# Substitutions in a minibinder designed against CopG

The target was the CopG protein from Cyanophyceae.

Target sequence: MPPVAAIPVPAVVSAYRSPSCGCCKGWLDHLRQAGFTVKDYVTSNLASIKQRYGVPPQLQSCHTARIGGYTVEGHIPVSAIQRLLKERPQVAGIAVPGMPLGSPGMESPFKTESYTVFTFTESGRTQAFQTVEGDG

Starting binder sequence: QYYSYYRWFEMYERDGWLYARFRDRNGNIYEGRYREGRRVSESLREDREFIREILRYFYEKRR

All structures, and every gain, loss or lack of change described here, were computed rather than measured.

Design 1. The substitution F50→Y, in the binder's helix, scored above the starting sequence. F50 had made no stable contact, whereas Y50 grazed target F110 and K111. Elsewhere, binder R7 gained a salt bridge with target E113 and a hydrogen bond to the backbone of target S114. The added hydroxyl may have suited the interface's edge, or the benefit may have been indirect. This design became the parent sequence.

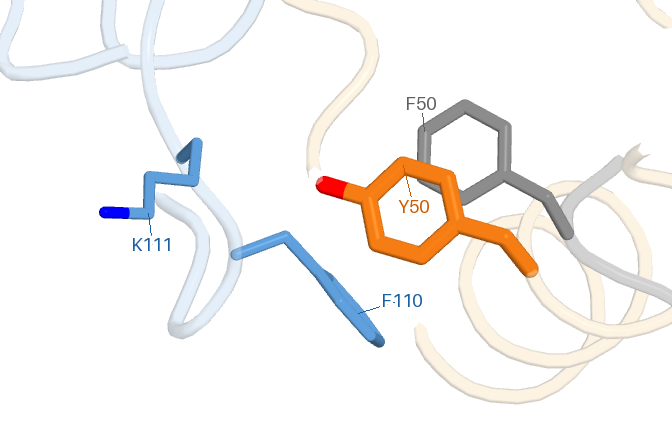
F50→Y beside target F110 and K111, with the old side chain in gray, the new one in orange and target residues in blue. In every panel, a dashed line is a polar contact in that particular model; the discussion ignores those that don't recur across predictions.

Design 2. F9→R, in the binder's first strand, was predicted to impair binding. Both side chains only brushed target G98 and M99, so the contacts did not explain the decline. The parent sequence kept F9.

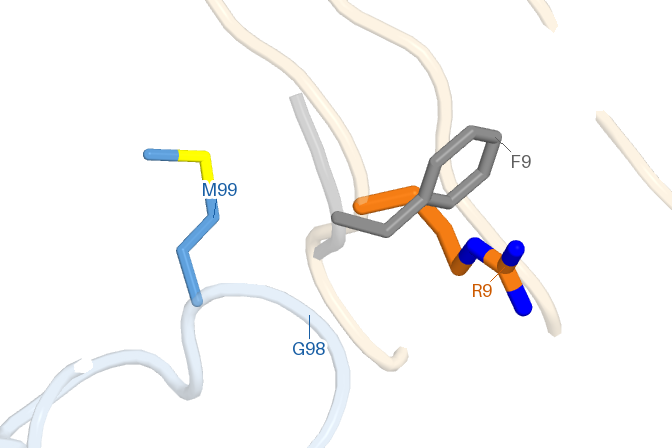
F9→R beside target G98 and M99.

Design 3. With S4→P in a binder loop and M11→I in the first strand, the design scored below the parent sequence. S4 had lightly touched target E113 and G136, and M11 had packed against target M99. The variant could not be placed reliably on the target. Proline restricts the backbone and isoleucine is less flexible than methionine, but their effects could not be separated. Neither was kept.

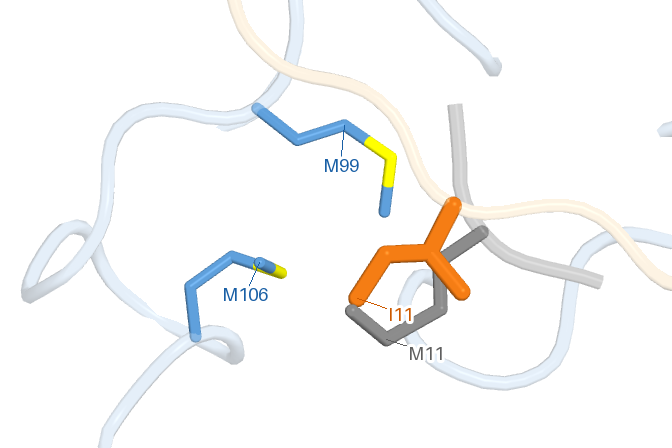
M11→I beside target M99 and M106.

Design 4. Y57→P, in the helix, made the binder far less likely to bind, by the model. Y57 had lain against target S108, P109 and F110, and no dependable binding arrangement emerged without it. Proline removes both the broad aromatic surface and a backbone NH used in helical hydrogen bonding, so packing and fold may both have suffered. Y57 stayed.

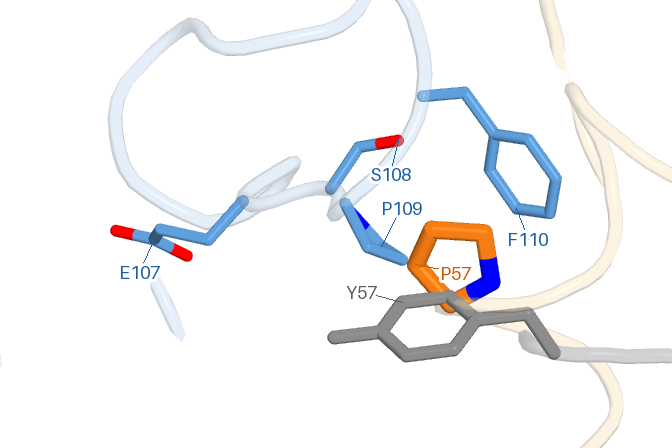
Y57→P, overlaid on the parent sequence's pose, with target E107, S108, P109 and F110.

Design 5. With I54→P, about a helical turn earlier, the modelled interface deteriorated sharply. I54 had packed against target L101 and F110, a good hydrophobic match, while the variant's placement was uncertain. Lost packing and a distorted helix were both plausible causes, and the substitution was dropped.

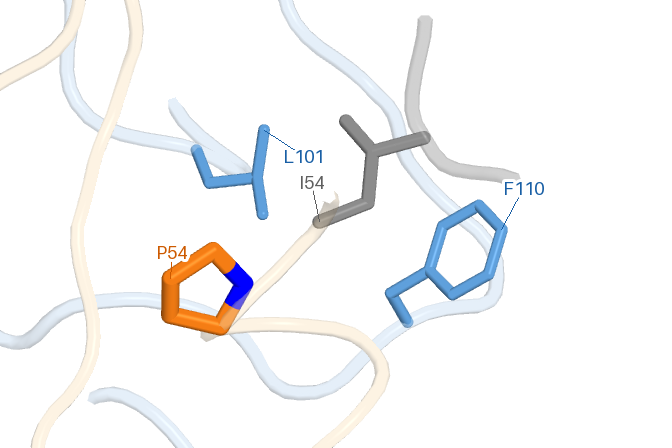
I54→P, overlaid on the parent sequence's pose, with target L101 and F110.

Design 6. I54→T scored far below the parent sequence, again without a reliable placement. Threonine keeps the backbone NH and branches like isoleucine, but is smaller and polar. Together with the proline result, this suggested that target L101 and F110 needed hydrophobic bulk opposite them. Binder I54 was retained.

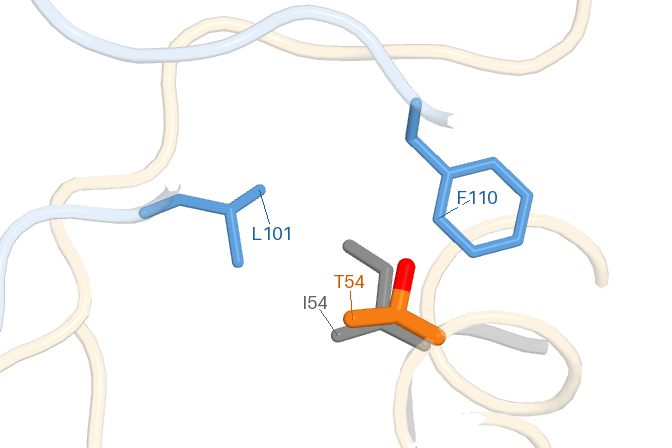
I54→T beside target L101 and F110.

Design 7. Together, R39→F in the fourth strand and R62→Y in the helix were predicted to improve binding greatly. Neither residue at binder position 39 made a lasting target contact. R62 had packed against target G22; Y62 kept that contact, extended it to target C23 and hydrogen-bonded to the backbone of target G105. Binder M11 also gained packing on target M106, while binder W8 lost its packing on target M99. Tyrosine, with a ring for packing and a hydroxyl for hydrogen bonding, offered a plausible explanation, but neither substitution was tested alone. Both entered the parent sequence.

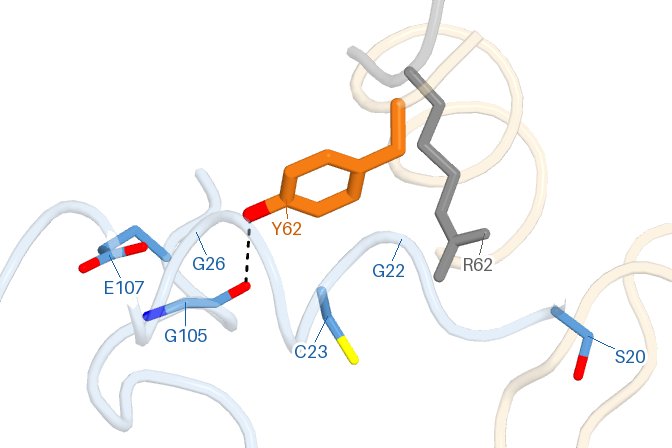
R62→Y among target S20, G22, C23, G26, G105 and E107.

Design 8. The modelled interface deteriorated markedly with Y12→V in the first strand. Y12 had packed against target S20, which the shorter valine scarcely reached. The binder shifted, losing the hydrogen bonds from its R7 to the target S114 backbone and from its W8 backbone to target E113. The large ring may therefore have helped position the whole strand. Y12 was kept.

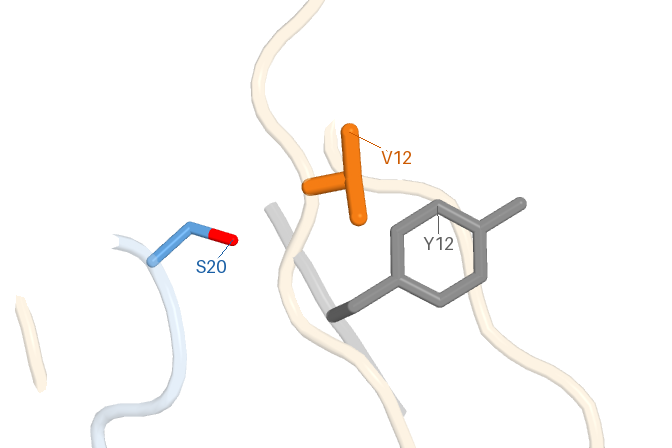
Y12→V beside target S20.

Design 9. A design combining W8→P in the first strand with K61→R in the helix scored far below the parent sequence. P8 kept the backbone-to-backbone hydrogen bond with target M99 and packed against it, but lacked the NH to bond with target E113. R61 preserved the salt bridge with target E107 but lost the hydrogen bond to its backbone, which binder Y57 now made. Binder M11 stopped packing on target M106. Proline may have strained the strand, although the cause could not be assigned to either substitution. Both were discarded.

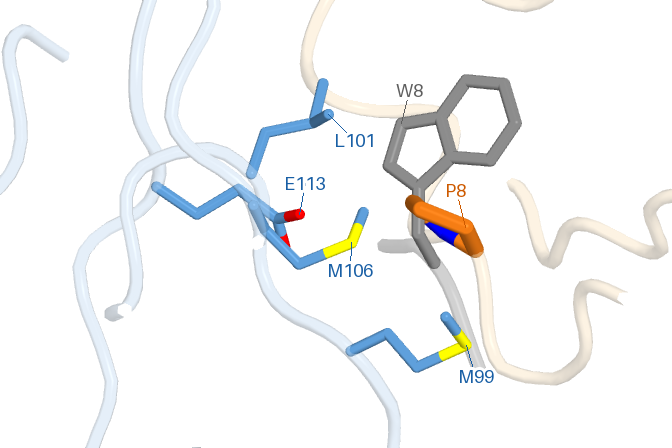
W8→P beside target M99, L101, M106 and E113.

Design 10. Pairing W8→P with the helix substitution F58→H left the design much less likely to bind, by the model. W8 had made backbone hydrogen bonds with target M99 and E113, and F58 had rested against target L101, M106 and S108. No trustworthy complex was predicted. Either a constrained strand or a more polar ring could have been responsible, and the parent sequence stood.

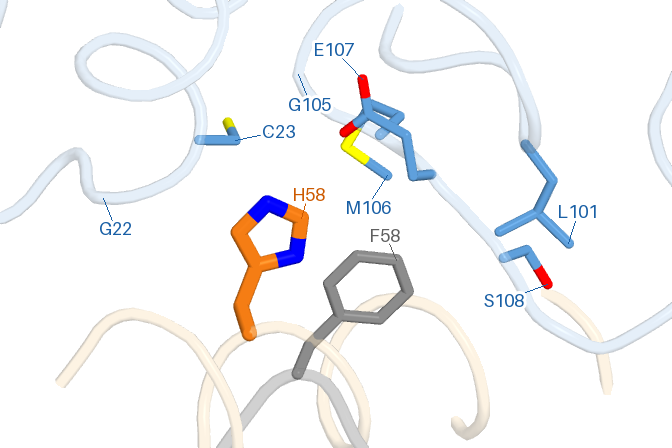
F58→H among target G22, C23, L101, G105, M106, E107 and S108.

Design 11. Y6→K, in the loop before the first strand, was predicted to impair binding severely. In the parent sequence Y6 only skimmed target E113, and K6 found no steady partner. The binder moved: its F9 gained packing on target M106, but its R7 lost the bonds to target E113 and S114, and its W8 lost the backbone bond to target M99. Y6, which was retained, may have mattered by holding the neighboring strand in place.

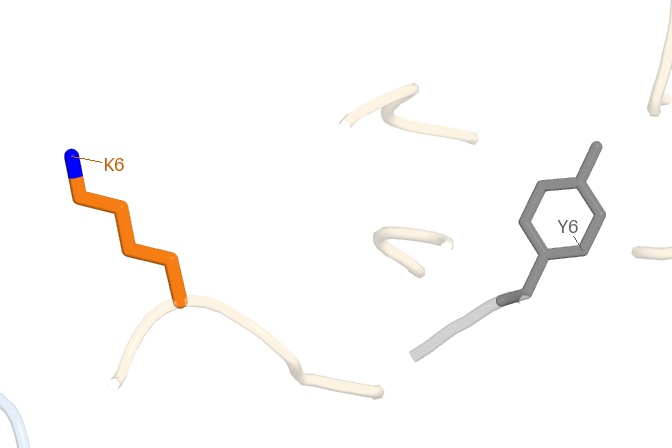
Y6→K, with the earlier binder overlaid on the new pose and no target residue near enough to draw.

Design 12. With W8→V and F58→K, the design scored far below the parent sequence and could not be positioned with confidence. Valine removed the large ring from the strand near target M99, while lysine brought a charge to the position that had faced hydrophobic target L101 and M106. Burying a charge is usually costly, but the share of each substitution was unknown. Neither was carried forward.

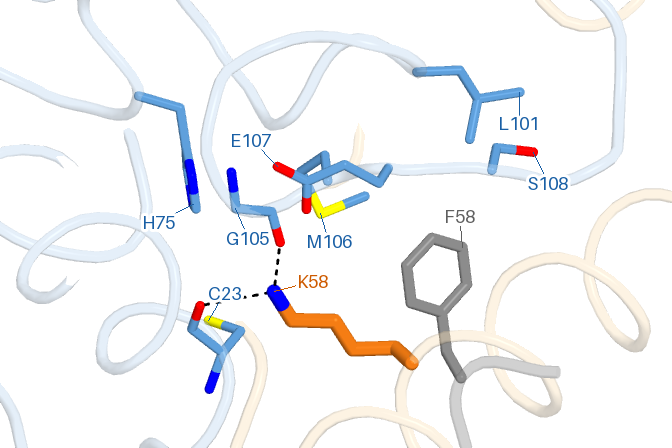
F58→K among target C23, H75, L101, G105, M106, E107 and S108.

Design 13. F58→H alone was predicted to impair binding greatly, and the binder's position was again uncertain. This substitution was thus sufficient for a large decline without the proline of design 10. Histidine is aromatic, but smaller and more polar than phenylalanine, and probably matched target L101 and M106 poorly. Binder F58 remained.

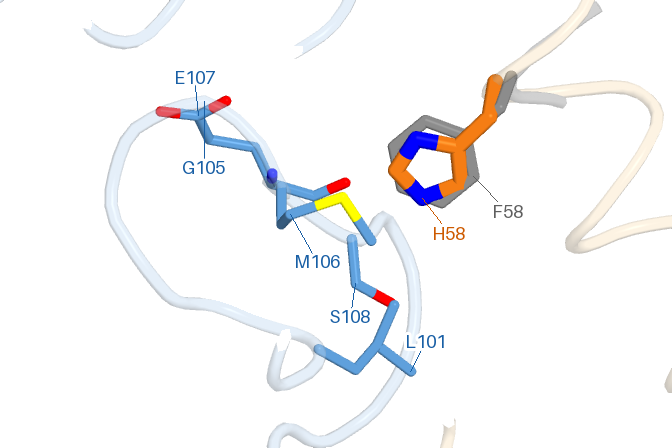
F58→H beside target L101, G105, M106, E107 and S108.

Design 14. E53→P, in the helix, made the design less likely to bind, by the model. P53 packed against target F110 just as E53 had, so no lost contact accounted for the result. Proline's poor fit within a helix was a likelier cause, and E53 was kept.

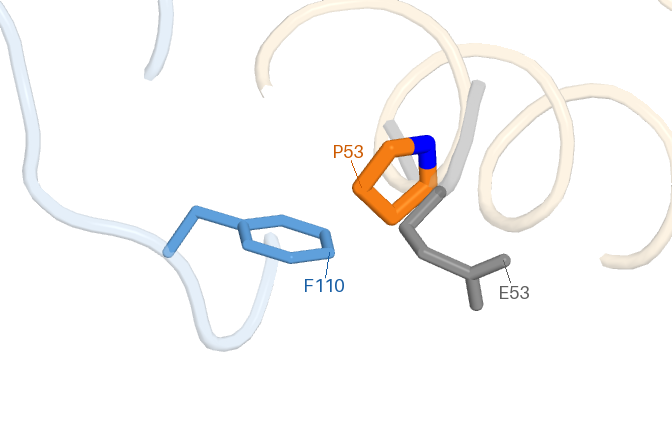
E53→P beside target F110.

Design 15. With W8→F in the first strand, the modelled interface improved. F8 kept the backbone bond with target M99 but lost the one to target E113. Binder Y5 now packed against and hydrogen-bonded to that glutamate, and binder R7 gained a hydrogen bond to the target P97 backbone, although binder M11 lost its packing on target M106. A smaller aromatic ring may have let the strand and adjoining loop settle more favorably. This design became the parent sequence.

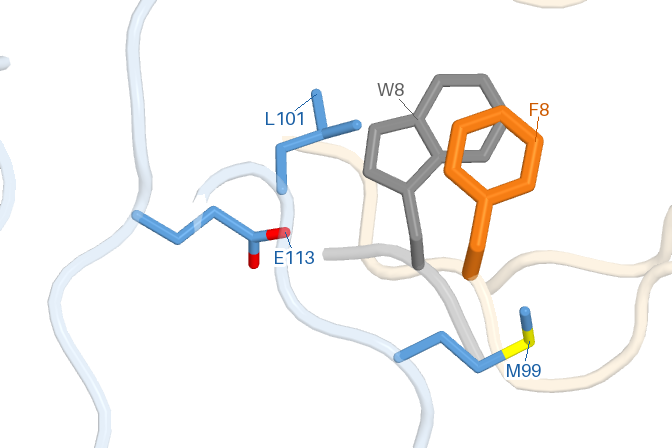
W8→F beside target M99, L101 and E113.

Design 16. F9→I scored below the new parent sequence. Like phenylalanine, isoleucine made only glancing contact with target G98 and M99, and binder F8 even gained packing on target L101. The contacts offered no explanation, though the declines with both arginine and isoleucine suggested that the ring might support the binder's own structure. F9 stayed.

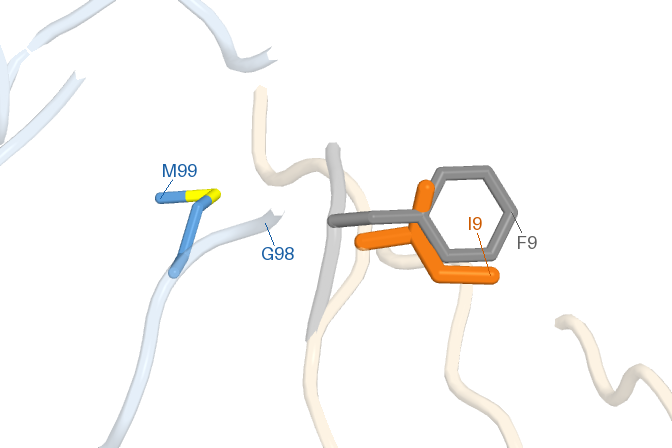
F9→I beside target G98 and M99.

Design 17. After F58→W in the helix, the modelled interface deteriorated greatly. W58 still packed against target L101 and M106, but exchanged packing on target S108 for a hydrogen bond to the target E107 backbone. Binder F8, M11 and Y50 gained packing on target L101, C23 and F110, respectively. However, binder Y57 lost its packing on target F110, and binder K61 lost its salt bridge and hydrogen bond with target E107. The larger ring probably crowded the site, and it was not kept.

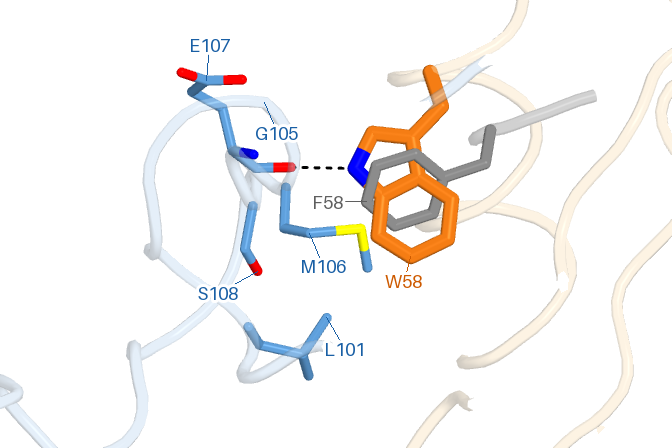
F58→W beside target L101, G105, M106, E107 and S108.

Design 15 was the best overall. It carried F50→Y, R39→F, R62→Y and W8→F, scored far above the starting sequence and had a confidently predicted interface.

Final binder sequence: QYYSYYRFFEMYERDGWLYARFRDRNGNIYEGRYREGRFVSESLREDREYIREILRYFYEKYR

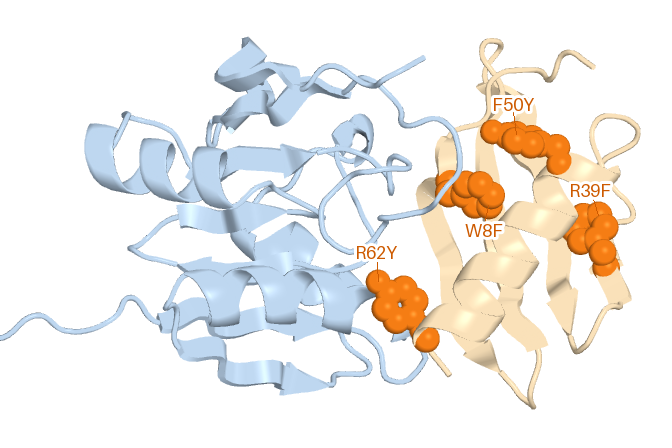
The final complex, with the target in pale blue, the binder in pale orange and side chains that differ from the start as orange spheres.

Against this target, the predictions favored a binder helix presenting hydrophobic side chains of the right size: I54 against target L101 and F110, Y57 along target S108 to F110, and F58 against target L101 and M106. Nearby, positively charged binder K61 paired with target E107, and binder Y62 met target C23 and G105, although neither position was varied alone. Tyrosine was preferred to phenylalanine at binder position 50.

Along the binder's first strand, the predictions favored R7 pairing with target E113, F8 bonding through its backbone to target M99, M11 packing on that same residue, and a large ring at position 12 against target S20. They also favored keeping the aromatic binder residues Y6 and F9 despite their slight contact. They disfavored proline in the helix, a small polar side chain at position 54, and a more polar or bulkier ring at position 58.